A binder for the bacterial cold shock protein, a beta-ribbon protein of the CspA family, faces a mixed chemical surface. Aromatic rings lie exposed on the strands, with lysines and other polar residues around them. Covering a ring sheds water favorably, but covering a charge without supplying a partner is costly, and here the two sit side by side.

The target sequence was: MATGKVKWFNTQKGYGFIVNDDDSKEIFVHFKDVEGGANAIRENDNVEFNIEEGRKGLQATNVKKA

The starting design, a helical minibinder of 90 residues, was: DEGPTEEELEREVREGLRKLSKISPEQGRIGKRALELALKFAKEKSKRRRKRLARRVEKLIDELERKIGNDKESKVLIQDLMIYHYYLKN

Modelled complex:
């Protein structure tokens, strides 16, 4: 379980980036991995998530607003 | 997972840069340089050189973000550049 802050999330395209609190790295997030879908998070929200290795690198899963 | 394809992202970035260049040739040049370096990053096999290229791409995107407008189209272009660079790390 990691925590971070939504850098930006484009609700029309359904993806964005989270900045991980632990190392300041940017982690990709897709709306399918967001609890409540594309409208559940927005820029500057604090979130909790898991980090998983995907085909395109590290990505956030089980993302929910903190 | 579901996300844009690399081809969709490249197309969106190039179209956004084409429009930007008509409005501001200076800003267009910054964005085209960021794209050029991101493509060089994708071909680079040296871990050290990839890191240097990635930092340069990030700096150019930051510079463009500071100069470009805050309208929806400008924000989308910055977002598309960031996602495309992320995809090319693959």
């Amino acid at each position: 379980m990691a925590t971070g802050k939504v850098k930006w999330f484009n609700t029309q395209k359904g993806y964005g980036f989270i900045v991980n609190d632990d190392d300041s790295k940017e982690i990709f997030v897709h709306f399918k991995d967001v609890e409540g879908g594309a409208n559940a998070i927005r820029e500057n929200d604090n979130v909790e998530f898991n980090i998983e290795e995907g085909r395109k690198g590290l990505q956030a899963t089980n993302v929910k607003k903190a | 997972d579901e996300g844009p394809t690399e081809e969709e992202l490249e197309r969106e970035v190039r179209e956004g840069l084409r429009k930007l260049s008509k409005i501001s040739p200076e800003q267009g040049r910054i964005g085209k340089r960021a794209l050029e370096l991101a493509l060089k990053f994708a071909k680079e096999k040296s871990k050290r050189r990839r890191k240097r290229l990635a930092r340069r791409v990030e700096k150019l995107i930051d510079e463009l973000e500071r100069k470009i407008g805050n309208d929806k189209e400008s924000k989308v272009l910055i977002q598309d550049l960031m996602i495309y660079h992320y995809y090319l790390k693959n």

All structures and binding outcomes described here were computed from models of the complex, and none was measured.

The starting design engaged the target mainly through helix 4. Binder I83 lay against target W8, Y15, F17 and F28, with Q79, M82 and Y86 covering parts of the same patch. D80 paired with target K13, while Y87 and N90 rested on target K56. In the binder's N-terminal loop, E2 met target H30 and K32, and P4 met target Y15.

The D80L+N90Q mutant was built from the starting design and was predicted to be much the weaker binder. It removed the helix 4 carboxylate that paired with target K13 and lengthened the terminal residue beside target K56. The mutant could not be placed reliably on the target, so its contacts offered no explanation.

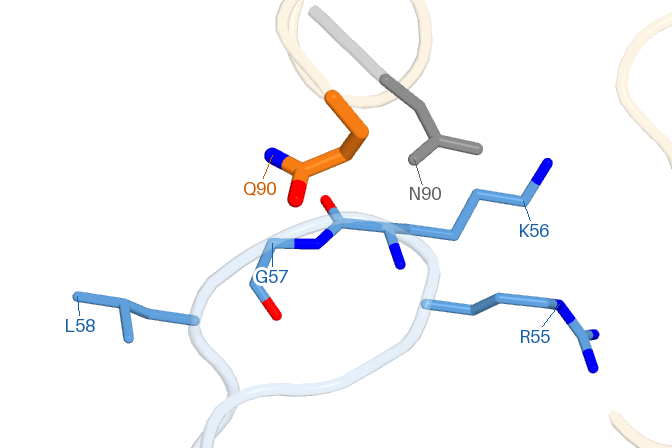
N90Q is laid onto the earlier design's pose near target R55, K56, G57 and L58, with the old side chain gray, the new one orange and the target's residues blue. Only one of the repeated predictions is pictured each time, with dashes for its possible hydrogen bonds; some don't hold up in repeat predictions, and the text doesn't count them.

According to the model, D80W+I83W likely diminished binding severely. Again no dependable complex emerged. I83 had sat amid four target rings, so a tryptophan there may have been too bulky, although its effect could not be separated from that of the tryptophan at position 80.

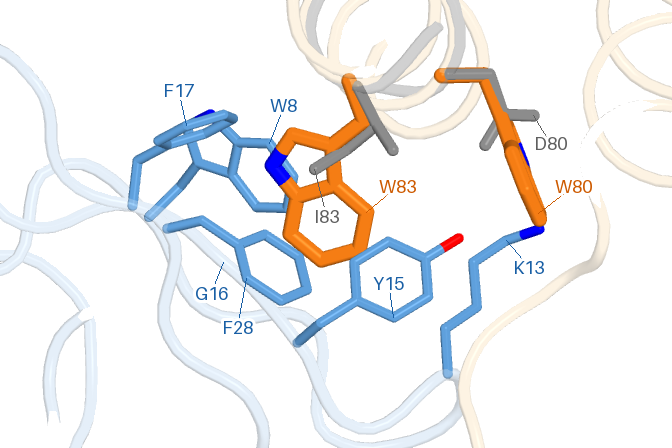
I83W and D80W are laid onto the earlier design's pose near target W8, K13, Y15, F17 and F28.

P4F+Y86L amounted to a large downgrade in predicted binding, with no trustworthy binding mode. P4 had touched target Y15, while Y86 had lain against target F17, F28 and K56 and hydrogen-bonded to the backbone of target K56 and L58. Leucine has neither ring nor polar group, a plausible cause that this pair of substitutions did not isolate.

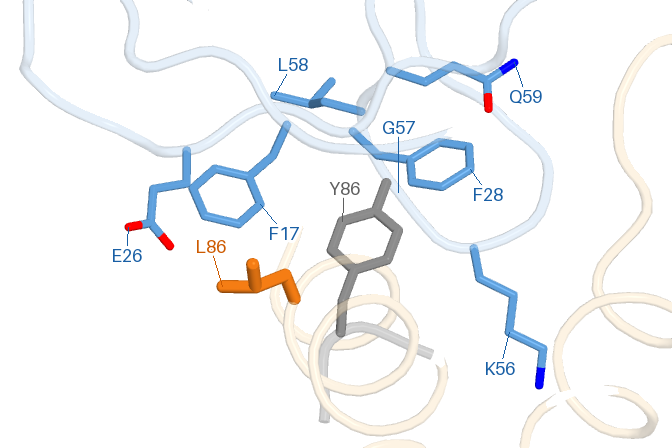
Y86L is shown with target F17, F28, K56 and L58.

I83V+Y86W was worth a look, because it improved predicted binding. The smaller V83 kept contact with target W8, Y15 and F17 but no longer reached F28. W86 still covered target F17, F28 and K56, though without the tyrosine's hydrogen bonds. Shrinking one side chain while enlarging its neighbor a helical turn away may have fitted the aromatic patch better. This became the best design so far.

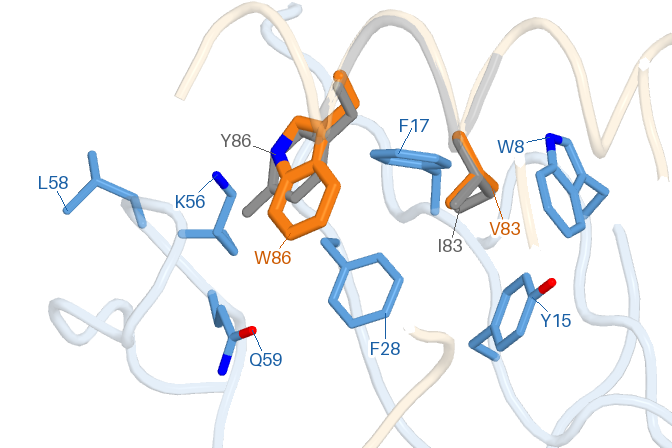
Y86W and I83V are shown with target W8, Y15, F17, F28 and K56.

The E12Q+Y87D mutant, made from that design, was computed to bind more weakly. In helix 1, Q12 gave up the salt bridge to target K13. D87 gained a salt bridge to target K56 but lost the backbone hydrogen bond to it. Further ion pairs appeared, including binder E65 with target K7, yet exposed charges are already well solvated and may have gained little by pairing.

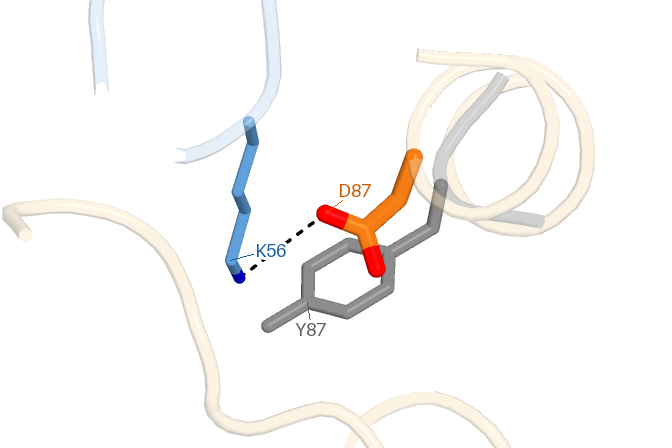
Y87D is shown beside target K56.

The model indicated that E58K+Y87A likely enhanced binding greatly. In helix 3, E58 had made no lasting contact, whereas K58 formed a salt bridge with target E26. A87 still touched target K56, though without the backbone hydrogen bond. Nearby, M82 reached target F17 and W86 gained hydrogen bonds to the backbone of target G57, while E12 lost its pairing with target K13. The charge reversal, a closer seating of helix 4, or both could have been responsible. Both substitutions were carried forward.

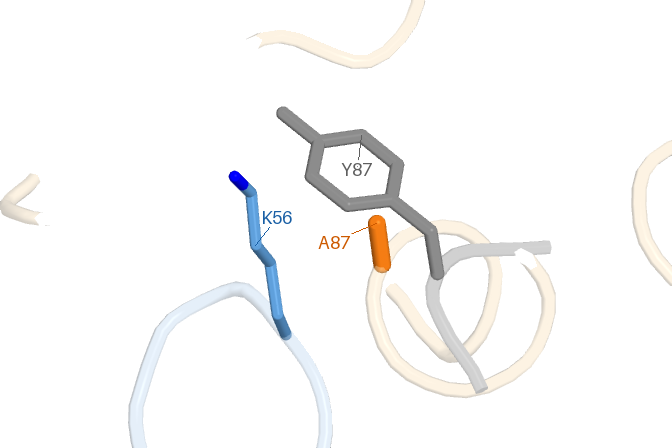
Y87A is shown beside target K56.

P4Y+E12D was a steep downgrade to modelled binding. Y4 spread across target Y15, F28 and H30, and D12 paired with target K13. However, the backbone hydrogen bond from position 4 to target K56 disappeared, E2 let go of target K32, and V83 left target F17. This mixture of gains and losses did not clearly explain so large a decline.

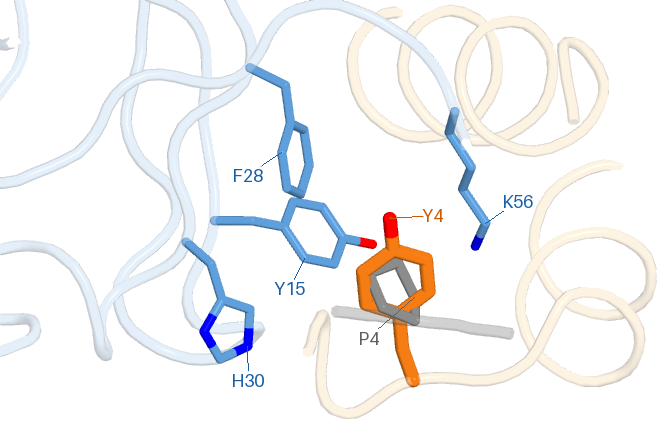
P4Y is shown with target Y15, F28, H30 and K56.

E2D+A87I deserved attention because it impaired predicted binding. D2 kept the salt bridge to target K32 but lay near the like charge of target D33. I87 touched target K56 as alanine had, while K58 lost target E26, M82 lost target F17, and W86 lost its main-chain hydrogen bond to target G57. Repulsion at the loop or crowding by the branched isoleucine may have shifted the binder.

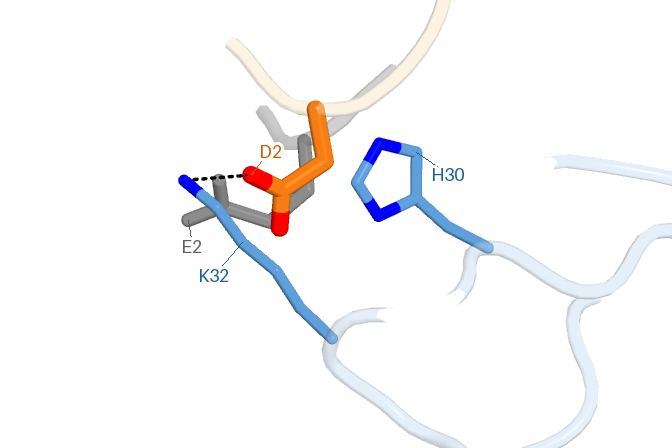
E2D is shown with target H30 and K32.

The E2F+P4F mutant was built from the best design so far and was predicted to be the stronger binder. F2 traded the salt bridge with target K32 for contact with target F28, H30 and Q59, plus a backbone hydrogen bond to that histidine. F4 covered target Y15 and F28. Its backbone no longer bonded to target K56, which now paired with binder E6. The two phenyl rings probably let the loop bury more of the aromatic surface, and both were kept.

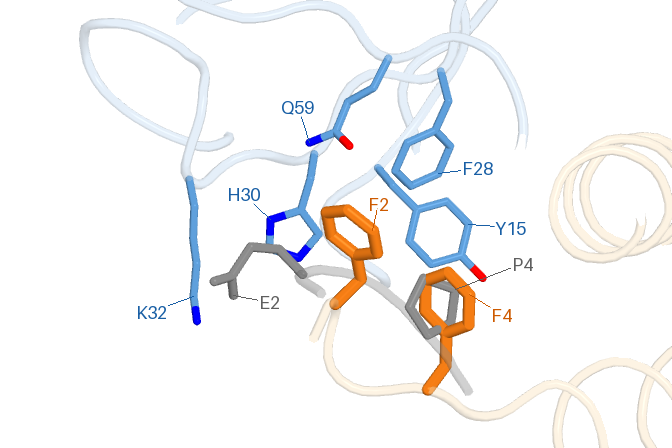
E2F and P4F are shown with target Y15, F28, H30, K32 and Q59.

By the model's account, E65V+Q79D likely weakened binding drastically, and no reliable complex was obtained. E65 had paired with target K7, and Q79 had lain on target W8 while hydrogen-bonding to target N10. Valine cannot form an ion pair, and aspartate is shorter than glutamine and costlier to bury, so either could have been at fault.

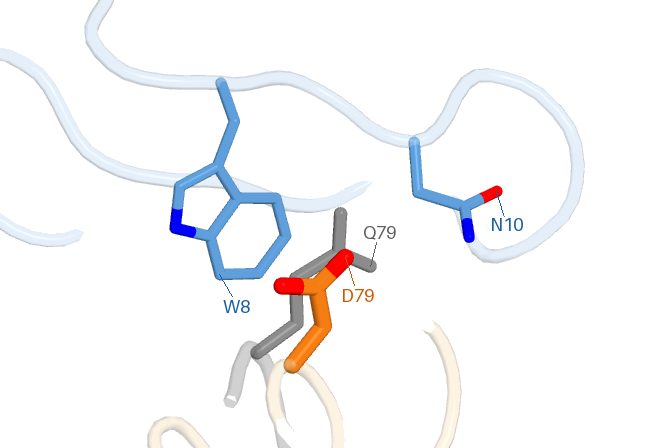
Q79D is shown with target W8 and N10.

V13A+A87Y counted as a downgrade to computed binding. Binder position 13 had no persistent target contact with either side chain, so any effect there was presumably indirect. Y87 regained the backbone hydrogen bond to target K56, but the salt bridges from E6 to target K56 and from K58 to target E26 were lost. The larger ring may have altered how the binder sat.

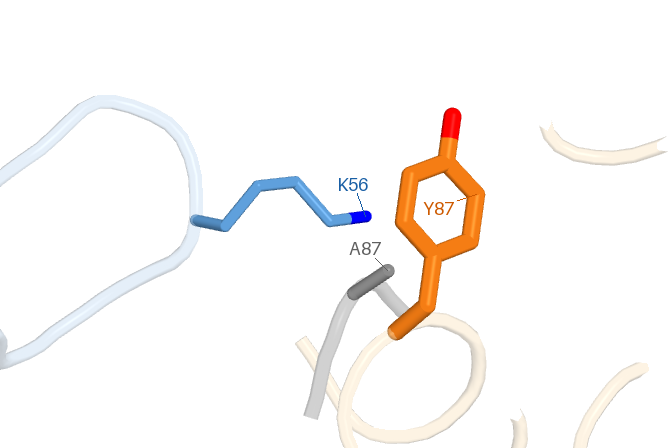
A87Y is shown beside target K56.

W86Y+N90D was instructive because it reduced predicted binding. Y86 still met target F17, F28 and K56, but lacked the tryptophan's hydrogen bonds to the backbone of target G57 and L58. D90, like the asparagine before it, only grazed target R55. The contacts therefore pointed toward position 86, without proving it the cause.

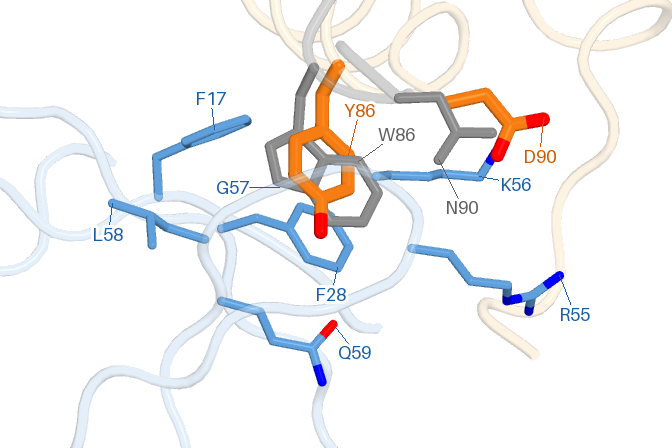
W86Y and N90D are shown with target F17, F28 and the stretch from R55 to Q59.

The E12D+A87E mutant, also derived from the best design so far, was modelled as the weaker binder. D12 only brushed target K13. E87 formed a salt bridge with target K56, but E6 lost its own bridge to that lysine, and W86 lost its hydrogen bonds to target G57. The new carboxylate seemed merely to replace an existing partner while disturbing a neighbor.

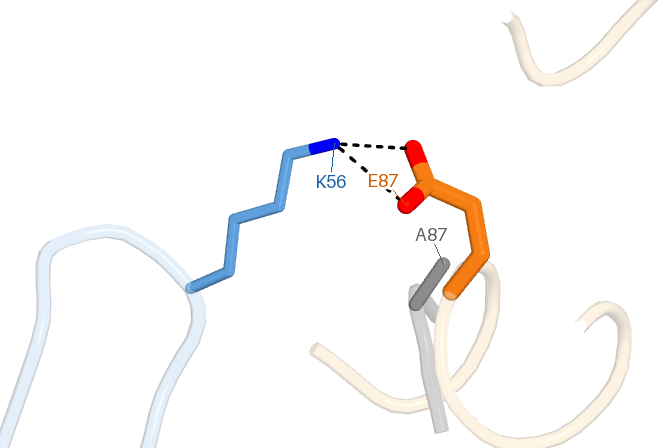
A87E is shown beside target K56.

From what the model showed, V76Q+N90S likely strengthened binding. In helix 4, V76 had scarcely reached target N10 and K13, whereas the longer, polar Q76 hydrogen-bonded to target N10. S90 stayed at the fringe, near target R55. The new hydrogen bond was a plausible source of the gain, which came despite loss of the salt bridge from D80 to target K13. This mutant became the best design so far.

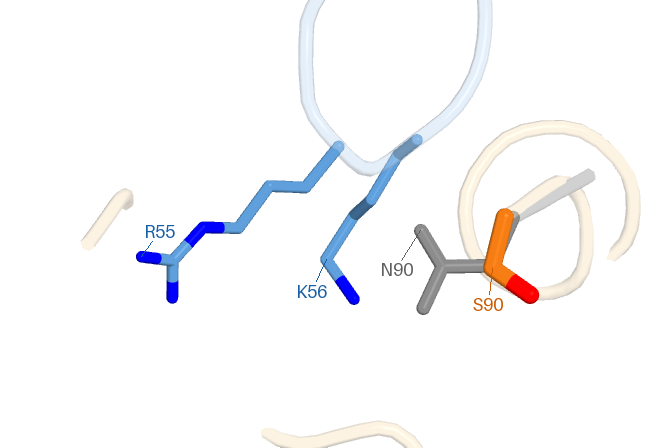
N90S is shown with target R55 and K56.

F2E+F4Y represented a downgrade to expected binding. Where F2 had covered target F28, H30 and Q59, E2 made only glancing contact with target Y15 and H30. Y4 retained the contacts with target Y15 and F28, while E6 lost its pairing with target K56. Reduced nonpolar burial at position 2 was the simplest interpretation, though the added hydroxyl at position 4 may also have carried a cost.

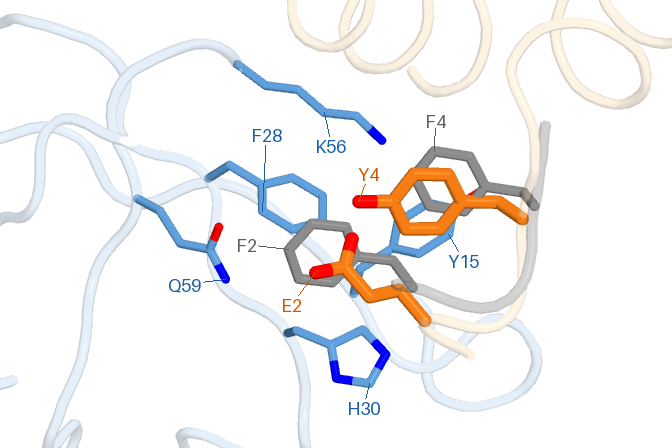
F2E and F4Y are shown with target Y15, F28, H30 and Q59.

A87Y+S90N merited a look, because it sharply impaired modelled binding. Both restored residues lay more fully against target K56, and N90 hydrogen-bonded to its backbone. At the other end of the binder chain, however, F2 lost target Q59, F4 lost target F28, and E6 lost target K56. A closer grip by the C terminus may have come at the expense of the N-terminal contacts.

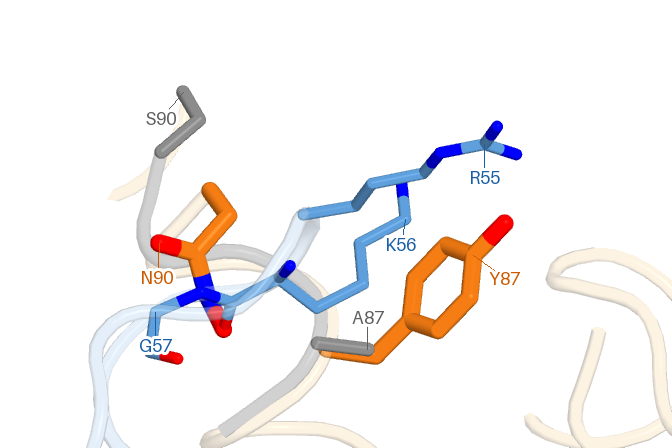
S90N and A87Y are shown with target R55, K56 and G57.

The M82I+W86L mutant was made from the best design so far and was predicted to bind far more weakly. M82 had stretched across target K7, W8, F17 and E26, of which the branched I82 reached only F17. L86 still met target F17 and F28 but lost the contacts and hydrogen bonds with the target loop from K56 to L58. K58 also parted from target E26. Hydrophobicity alone apparently could not replace reach and shape.

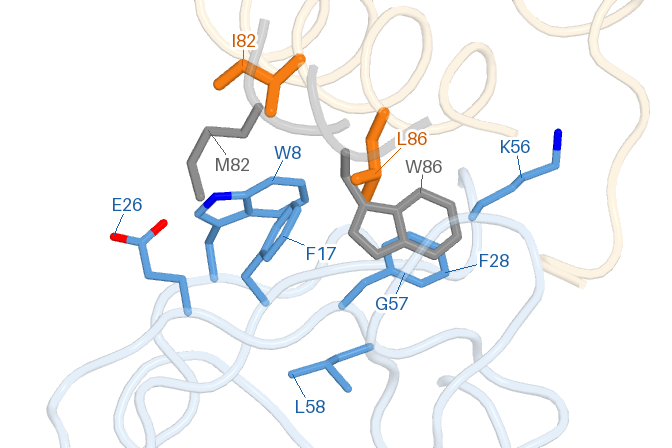
W86L and M82I are shown with target W8, F17, E26, F28 and the loop from K56 to L58.

The model suggested that G28A+M82Q likely diminished binding greatly. Q82 stayed against target F17 and made hydrogen bonds to target K7, W8 and E26, but F4 came away from target Y15 and F28. Those bonds may not have repaid the cost of removing an amide from water. Binder position 28, in helix 2, had no stable target contact either way, although an added methyl group could have disturbed the fold.

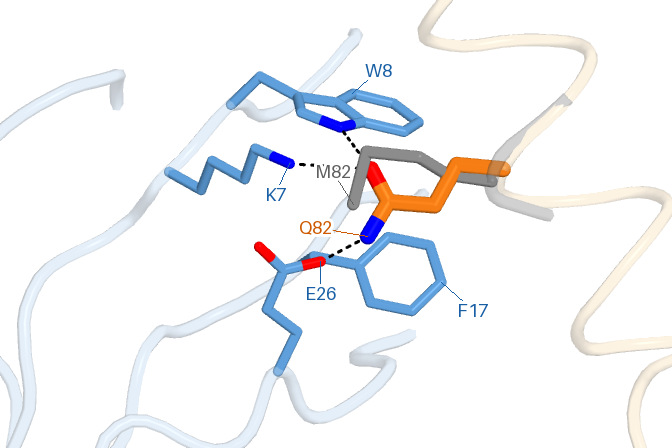
M82Q is shown with target K7, W8, F17 and E26.

F4N+E12R was a major downgrade to predicted binding. N4 touched and hydrogen-bonded to target Y15 but no longer covered target F28. R12 also bonded to target Y15, yet it placed a positive charge beside target K13, with which E12 had formed a salt bridge in the best design so far. V83 also lost target W8. Both reduced burial and charge repulsion probably contributed.

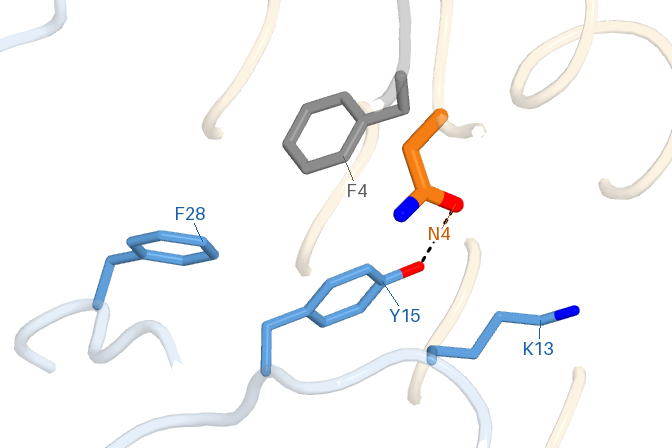
F4N is shown with target K13, Y15 and F28.

The best design overall was thus the one reached with V76Q+N90S. It carried E2F+P4F+E58K+V76Q+I83V+Y86W+Y87A+N90S, had a confidently modelled interface, and was predicted to bind far better than the start.

Its sequence was: DFGFTEEELEREVREGLRKLSKISPEQGRIGKRALELALKFAKEKSKRRRKRLARRVKKLIDELERKIGNDKESKQLIQDLMVYHWALKS

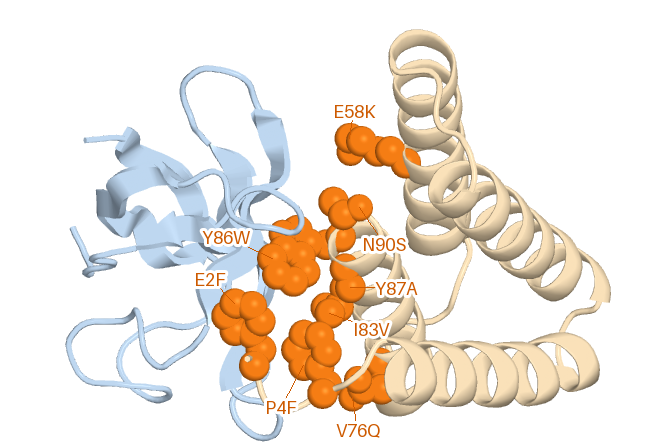
The whole final complex is shown with the target pale blue, the binder pale orange and the side chains that differ from the start as orange spheres.

Taken together, the predictions favored a binder that covered the target's aromatic patch with well-fitted nonpolar side chains, although the paired substitutions left each individual preference an inference. On helix 4, this meant a flexible methionine at 82, a compact valine at 83, and a tryptophan at 86 that lay on target F17 and F28 while hydrogen-bonding to the backbone of target G57 and L58. Phenylalanines at binder positions 2 and 4 extended the cover over target Y15, F28 and H30. Around this core, the favored design matched polar groups: Q76 and Q79 with target N10, K58 with target E26, and E6, E12 and E65 with target K56, K13 and K7, respectively. Small residues suited positions 87 and 90.

The predictions disfavored mutants with bulky or acidic residues at 87, large hydrophobic residues at 80, tryptophan at 83, smaller residues at 86, branched or polar residues at 82, or polar groups at 2 and 4. They also argued against setting like charges together or removing the partners of target K7 and N10. An extra salt bridge or hydrogen bond at the rim was generally a poor trade when it came with looser cover of the aromatic patch.